# Minibinder mutations against a Microbacterium helix-turn-helix protein

The target is a helix-turn-helix domain containing protein from Microbacterium.

Target sequence: MDVKQVALPRATIQALIDGYHAGESTYRLAERFGILRNTVRDALRRHGVAVSGAKVQLLSEDDKAEIRERRQLGETIAALAYDFAVSPITIRRALR

Starting binder: SFEKFIGLIEQIITIYQMIAEGFKLVSEGKKEEAAKLYNEIDSRIKKLGEDVDKFLDENEPSEEALDILDINVNLQHRLKQMLRDAILQ

Structure prediction before any mutation:
């Protein structure tokens, strides 16, 4: 993990918007781009994207659809759990 | 088995202790040290997930045991993210 703070490039802002509209959580976006989750939310809100403040759901419906697809392609439950930052039990329950 | 479940709990305890140390390092302004510890924490959470998944394949744990593992692994992912945010701030 690199410790750094930088202003977001326009290309990164667009990638955050596109990823969020495609169903990526702000957690996954923050991890992918190596920035604070609050930075992701602020950038999205600054560009007119409605971002929920609630964090009670661990997996969105789009997350579950991606999990099912990647499972069909042969990814392990453990790998999916790590990538989605949840337990293997949460992944298994999503696959039911 | 019960011994394998105890092993998972021991991993969970170790990871919580490391997360607490990470926050302590941040509070002391030692962000580079905290970032190094974060990488070890992340590696151990990944390993724990693998070991939990294997445990589920090899055993039929009670619903209570499932809930305990589920809650703790999910919480550790969230605490890891919180530590990461604290380091980057």
């Amino acid at each position: 993990m690199d410790v750094k703070q930088v202003a977001l490039p326009r290309a990164t802002i667009q990638a955050l918007i596109d990823g969020y509209h495609a169903g990526e959580s702000t957690y996954r976006l923050a991890e992918r781009f190596g920035i604070l989750r609050n930075t992701v939310r602020d950038a999205l809100r600054r560009h007119g994207v409605a971002v929920s403040g609630a964090k009670v759901q661990l997996l969105s419906e789009d997350d579950k659809a991606e999990i099912r697809e990647r499972r069909q392609l042969g990814e392990t439950i453990a790998a999916l759990a790590y990538d989605f930052a949840v337990s293997p039990i949460t992944i298994r329950r999503a696959l039911r | 088995s019960f011994e394998k479940f105890i092993g998972l709990i021991e991993q969970i305890i170790t990871i919580y202790q490391m997360i607490a140390e990470g926050f302590k390092l941040v509070s002391e302004g030692k962000k580079e040290e905290a970032a190094k510890l974060y990488n070890e924490i992340d590696s151990r959470i990944k390993k724990l997930g693998e070991d939990v998944d294997k445990f589920l394949d090899e055993n039929e744990p009670s619903e209570e045991a499932l809930d305990i593992l589920d809650i703790n692994v999910n919480l550790q992912h969230r605490l890891k993210q919180m530590l990461r945010d604290a380091i980057l701030q």

Every structure and every effect on binding described here is a computational prediction, with nothing measured.

## V52F

Val52, in the binder's second helix, rests against target Pro88. With phenylalanine there, the mutant is expected to be a weaker binder. The ring reaches target Ser87, Pro88 and Ile89, but binder Leu66 loses target Ile89 and binder His77 loses target Tyr82. The extra bulk may unsettle the neighbouring packing, and the starting design remains the running best.

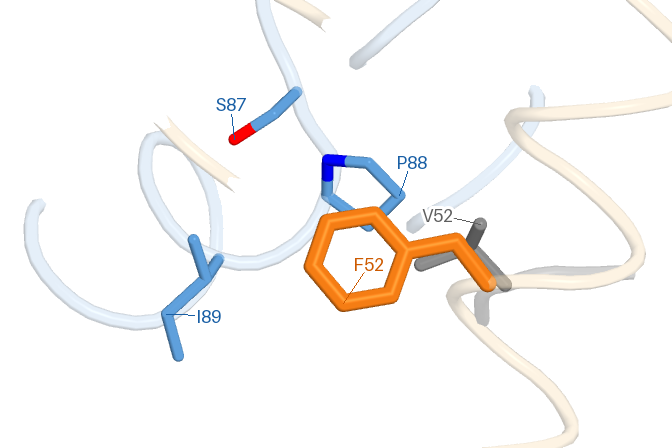
V52F beside target Ser87, Pro88 and Ile89, with the old side chain gray, the new one orange and target residues blue. Each close-up shows one of several predicted models, with close polar atoms joined by dashes; the discussion ignores those that don't recur across predictions.

## R78H

Arg78, in the binder's third helix, has no lasting contact with the target. Histidine is expected to leave binding about the same. It only grazes target Leu58, probably too lightly to matter, and is not kept.

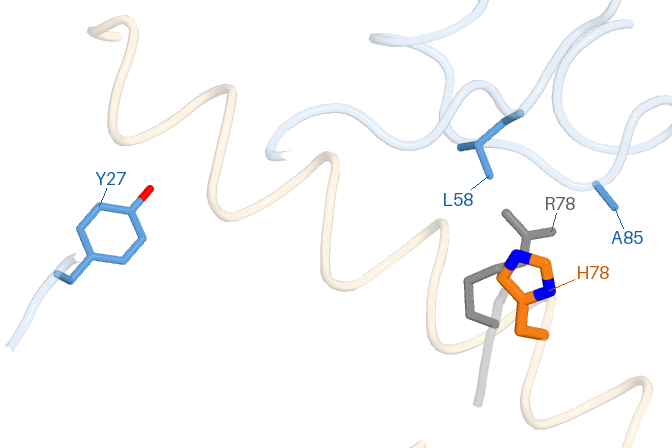
R78H with target Tyr27, Leu58 and Ala85.

## H77F and R78E

Binder His77 lies against target Tyr82, Ala85 and Val86, while Arg78 has no regular partner. This mutant is expected to be a stronger binder and becomes the running best. Phe77 meets the same three residues, and Glu78 forms no stable contact. A nonpolar ring may suit this largely hydrophobic patch, and removing a positive charge may help near an arginine-rich target, but the two effects cannot be separated.

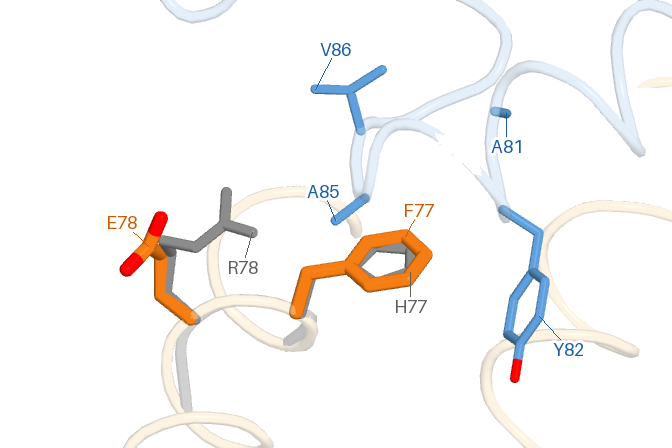
H77F and R78E with target Ala81, Tyr82, Ala85 and Val86, the old binder overlaid on the new pose.

## L56E and D57N

In the binder's second helix, Leu56 contacts target Ile89 and Arg92, and Asp57 forms a salt bridge with that arginine. A weaker binder is expected, so neither mutation stays. Glu56 takes up a salt bridge to Arg92 but loses Ile89, and Asn57 only brushes Arg92. The binder also moves, and its Asp53 loses a backbone hydrogen bond with Arg92. The relocated charge apparently fails to make up for these changes.

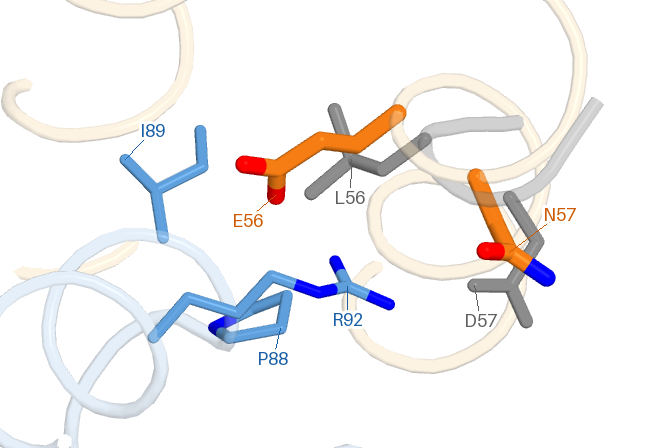
L56E and D57N with target Pro88, Ile89 and Arg92.

## E50D and D70L

Binder Glu50 just reaches target Ala78. Asp70, in the third helix, hydrogen bonds to target Ser87 and Thr90, touches Ile89 and pairs with Arg93. The mutant is expected to be a much weaker binder and is dropped. It cannot be placed reliably on the target, so its contacts are unknown. Leucine can supply none of the aspartate's polar bonds, making D70L the likelier cause, though it is not tested alone.

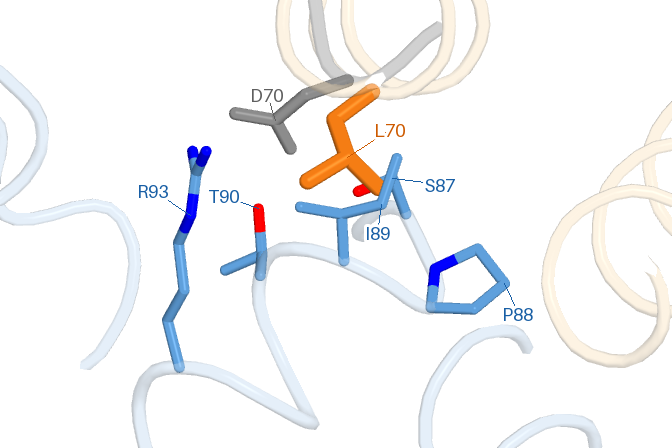
D70L with target Ser87, Pro88, Ile89, Thr90 and Arg93, the mutant overlaid on the earlier design's pose.

## L56W and N74Y

Binder Leu56 sits against target Ile89 and Arg92. Binder Asn74 touches target Leu58 and hydrogen bonds to Thr90 and the backbone of Ser87. Here the expectation is a far weaker binder, and the running best stands. No trustworthy bound arrangement emerges. Tyrosine probably cannot reproduce the short amide's hydrogen bonds, although the bulky tryptophan may contribute too.

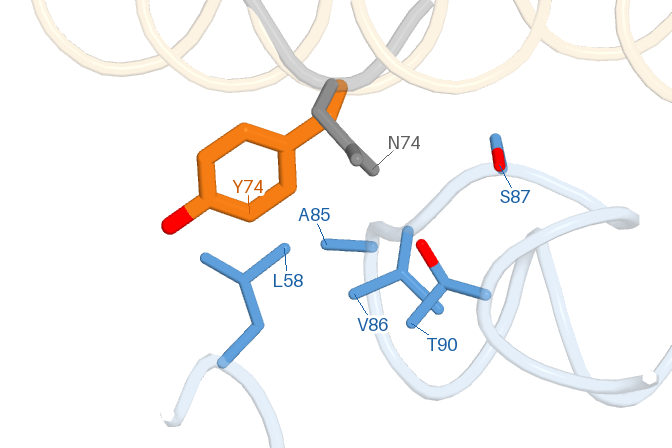
N74Y with target Leu58, Ala85, Val86, Ser87 and Thr90, the mutant overlaid on the earlier design's pose.

## K46V and D67E

Lys46, in the binder's second helix, lies along target Tyr82, and binder Asp67 forms salt bridges with target Arg41 and Arg93. The pair is expected to make a much weaker binder and is discarded. Val46 still touches Tyr82, but Glu67 retains only Arg93, and the binder settles differently, with its Asp53 leaving target Ala78. Either the loss of the long lysine or the altered reach of the acid could be responsible.

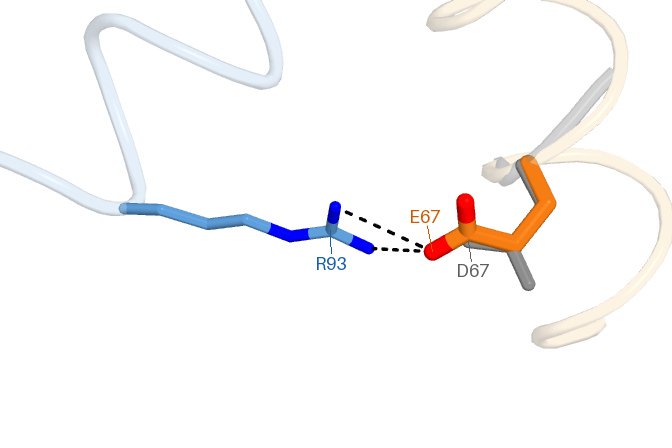
D67E with target Arg93, the old binder overlaid on the new pose.

## K46E

This mutant changes only binder Lys46, the neighbour of target Tyr82. It is expected to be a far weaker binder and is set aside. Its position on the target is too uncertain for contacts to be read. Lysine can lay a long, positively tipped chain across an aromatic ring, which neither glutamate nor valine can match and which may explain both results.

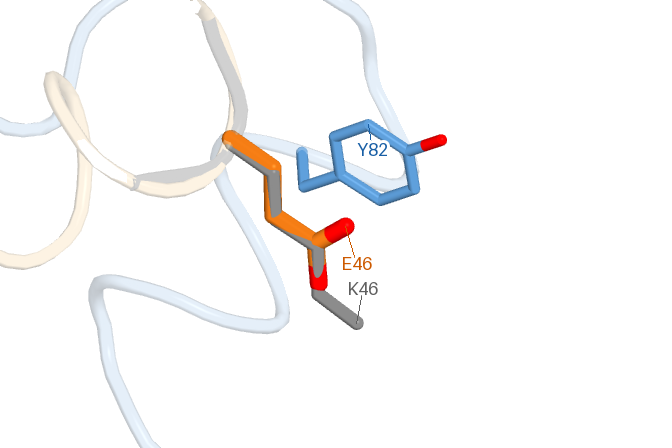
K46E with target Tyr82, the mutant overlaid on the earlier design's pose.

## G49L

Gly49, in the binder's second helix, makes only glancing contact with target Ala78 and Pro88. Leucine is expected to give a stronger binder, and this mutant becomes the running best. Leu49 nestles against target Ala81, Tyr82 and Pro88, probably filling a hydrophobic hollow that glycine leaves empty. The gain comes even though binder Asp53 loses target Ala78 and Pro88, and binder Phe77 loses Tyr82.

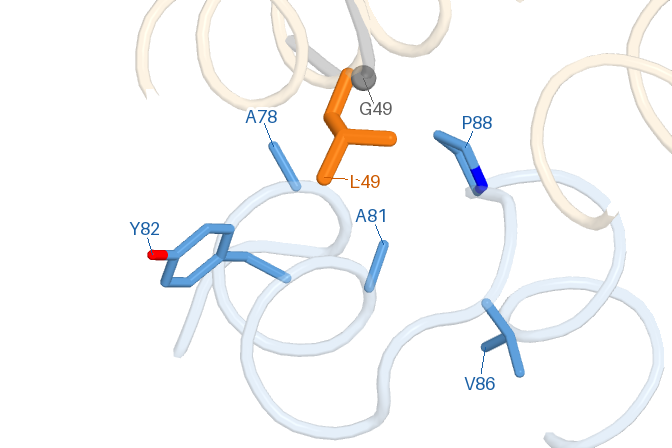
G49L with target Ala78, Ala81, Tyr82, Val86 and Pro88, the old binder overlaid on the new pose.

## N74F

Binder Asn74 touches target Leu58 and hydrogen bonds to target Ser87 and Thr90. With phenylalanine, a weaker binder is expected, and asparagine stays. The ring finds no lasting partner, and added packing by binder Asp53, Leu66 and Phe77 does not appear to compensate. As with tyrosine here, the lost hydrogen bonds are the likely cost.

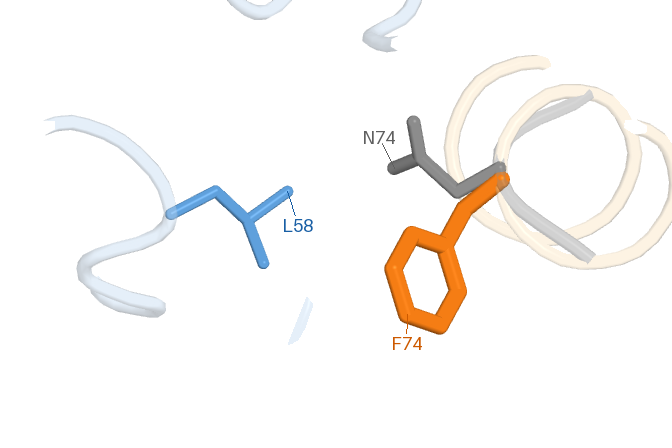
N74F with target Leu58, the old binder overlaid on the new pose.

## L56I and Q81N

Binder Leu56 contacts target Ile89 and Arg92, while Gln81, in the third helix, skims target Glu31 and Arg37. The mutant is expected to be about as strong a binder as the running best and is not adopted. Ile56 keeps both partners and Asn81 still grazes Arg37, so these conservative swaps seem to change little.

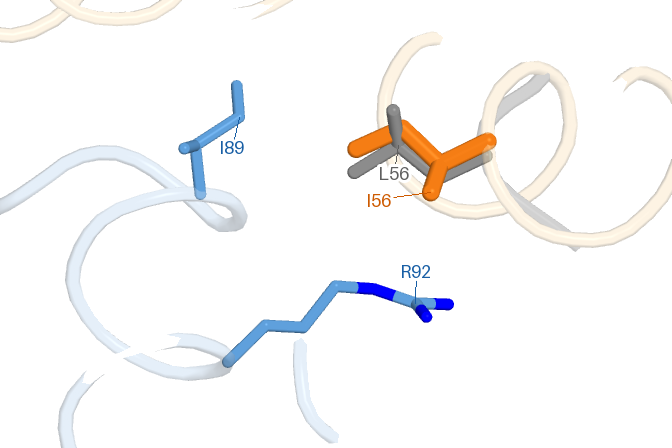
L56I with target Ile89 and Arg92, the old binder overlaid on the new pose.

## L49Q and L56I

Binder Leu49 sits among target Ala81, Tyr82 and Pro88, and Leu56 meets target Ile89 and Arg92. This combination is expected to be a much weaker binder and goes no further. Both positions keep their partners, and Gln49 even adds hydrogen bonds to the backbone of target Tyr82 and Val86. Since L56I is tolerated in the previous mutant, glutamine is the likelier cause. Burying its amide may cost more than the new bonds return.

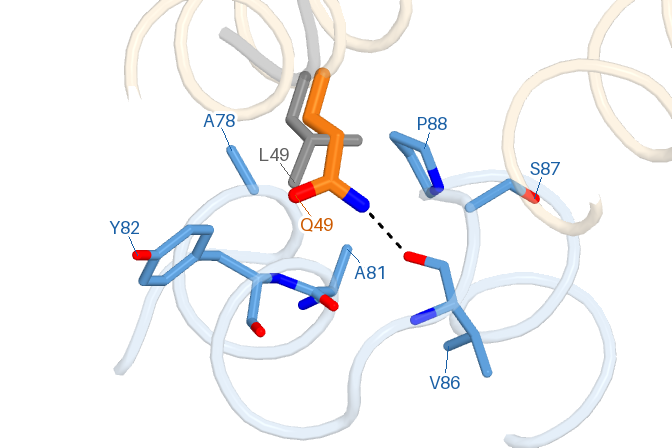
L49Q with target Ala78, Ala81, Tyr82, Val86, Ser87 and Pro88.

## L69D and D70P

Binder Leu69 lightly touches target Ile89, while Asp70 engages target Ser87, Ile89, Thr90 and Arg93. A far weaker binder is expected, and both original residues stay. Neither replacement holds a contact, binder Asn74 loses its bond to target Thr90, and binder Phe77 leaves target Val86. Proline removes the carboxylate, as leucine does, and may also distort the helix, though L69D could share the blame.

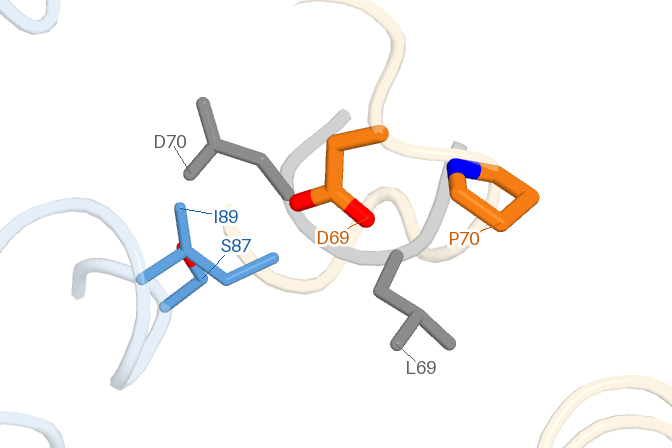
D70P and L69D with target Ser87 and Ile89, the old binder overlaid on the new pose.

## L66W and Q89H

Leu66, in the binder's third helix, brushes target Ile89 and Arg93, and the binder's terminal Gln89 has no regular partner. The mutant is expected to be a weaker binder and is not carried forward. Trp66 spreads over target Ile89, Arg92 and Arg96, while His89 remains unengaged. These contacts do not explain the decline.

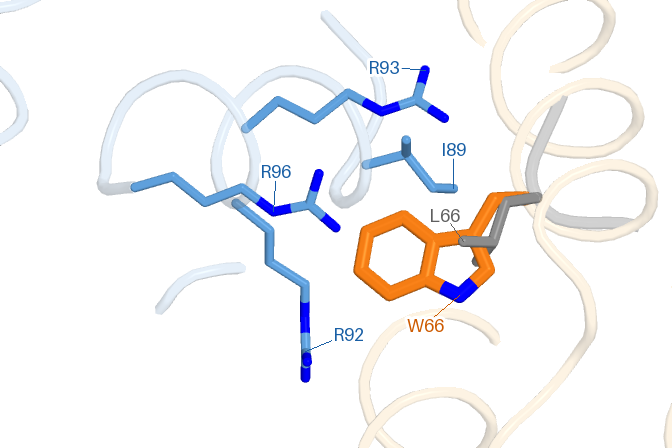
L66W with target Ile89, Arg92, Arg93 and Arg96.

## L56Y and I87V

Binder Leu56 lies against target Ile89 and Arg92, and binder Ile87 has no persistent contact at this stage. Binding is expected to be essentially unchanged, and the running best stands. Val87 finds no partner either. Tyr56 keeps only Arg92, but binder Val52 and Leu66 pick up Ile89, which may offset the loss.

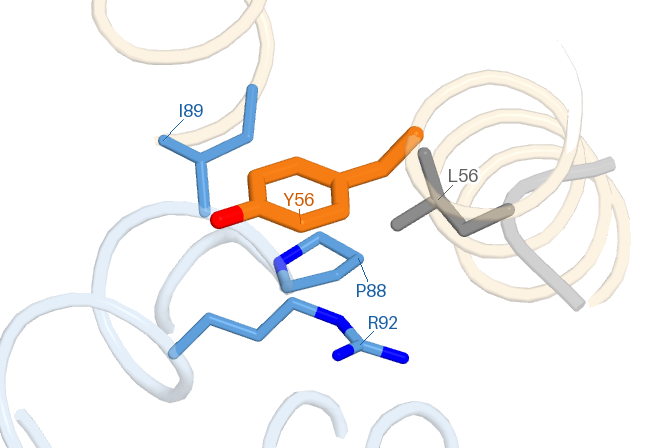
L56Y with target Pro88, Ile89 and Arg92.

## L49Y

Binder Leu49 is in contact with target Ala81, Tyr82 and Pro88. Tyrosine is expected to produce a much weaker binder, so leucine stays. Tyr49 keeps those partners, adds target Val86 and Ser87, and hydrogen bonds to the Val86 backbone, while binder Phe77 loses Val86. The ring may crowd the hollow and, like glutamine, bring a polar group where a nonpolar one fits better.

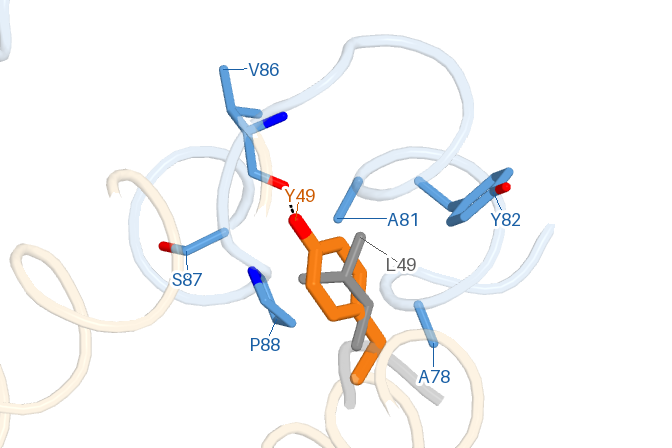
L49Y with target Ala78, Ala81, Tyr82, Val86, Ser87 and Pro88.

## D53A and Q81P

Asp53, in the binder's second helix, touches target Ile77 and makes a salt bridge and a backbone hydrogen bond with target Arg92. Binder Gln81 skims target Glu31 and Arg37. The mutant is expected to be a stronger binder and becomes the running best. Ala53 keeps only Ile77, Pro81 has no lasting contact, and binder Leu49 gains target Ala78. Alanine may allow snugger packing while binder Asp57 still pairs with Arg92, but neither mutation can be credited alone.

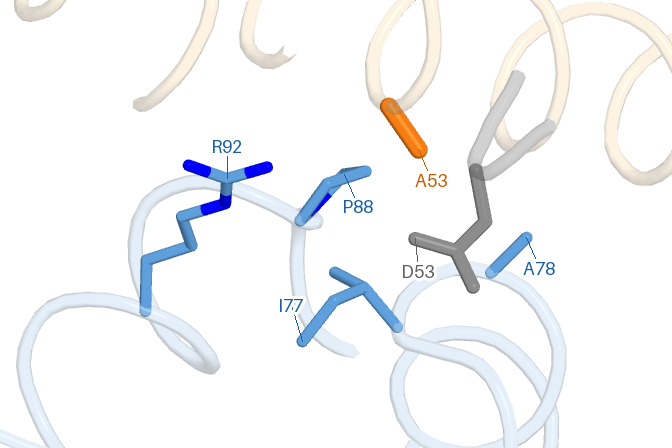
D53A with target Ile77, Ala78, Pro88 and Arg92.

## The final design

The best design overall carries G49L, D53A, H77F, R78E and Q81P. It is expected to be a far stronger binder than the starting design, and its interface is predicted with confidence.

Final binder: SFEKFIGLIEQIITIYQMIAEGFKLVSEGKKEEAAKLYNEIDSRIKKLLEDVAKFLDENEPSEEALDILDINVNLQFELKPMLRDAILQ

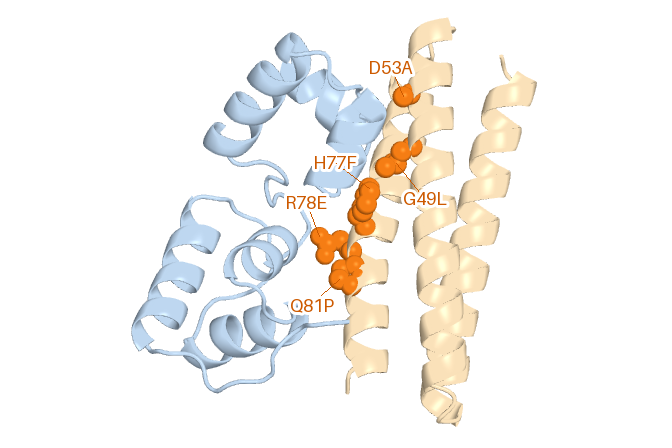
The whole final complex, with the target pale blue, the binder pale orange and side chains that differ from the start as orange spheres.

## What the target wants

The predictions favor nonpolar side chains of the right size on the target surface from Ile77 to Ile89. The clearest case is leucine at binder position 49, against target Ala78, Ala81, Tyr82 and Pro88. Around it, the best design uses binder Val52 on Pro88, Ala53 on Ile77, and Phe77 on Ala85 and Val86, although the last two are tested only in paired mutations. Binder position 56 is more forgiving, accepting leucine, isoleucine or tyrosine.

They also favor keeping the polar core: binder Asp70 bonded to target Ser87, Thr90 and Arg93, and binder Asn74 bonded to Ser87 and Thr90. Lysine is preferred at binder position 46, which joins binder Asp42 at target Tyr82. Acidic binder residues meet the target's arginines, with Asp57 at Arg92, Glu63 and Asp67 at Arg93 and, in the final model, Glu78 at Arg37. That model also places the binder's C-terminal end against target Met1, Val3 and Leu36, contacts whose value is not established.

The predictions argue against glutamine or tyrosine at binder position 49, glutamate at 46, aromatic rings at 52 and 74, and losing the carboxylate at 70. Extra contacts are a poor guide on this target, since several mutants gain them and are still expected to bind more weakly.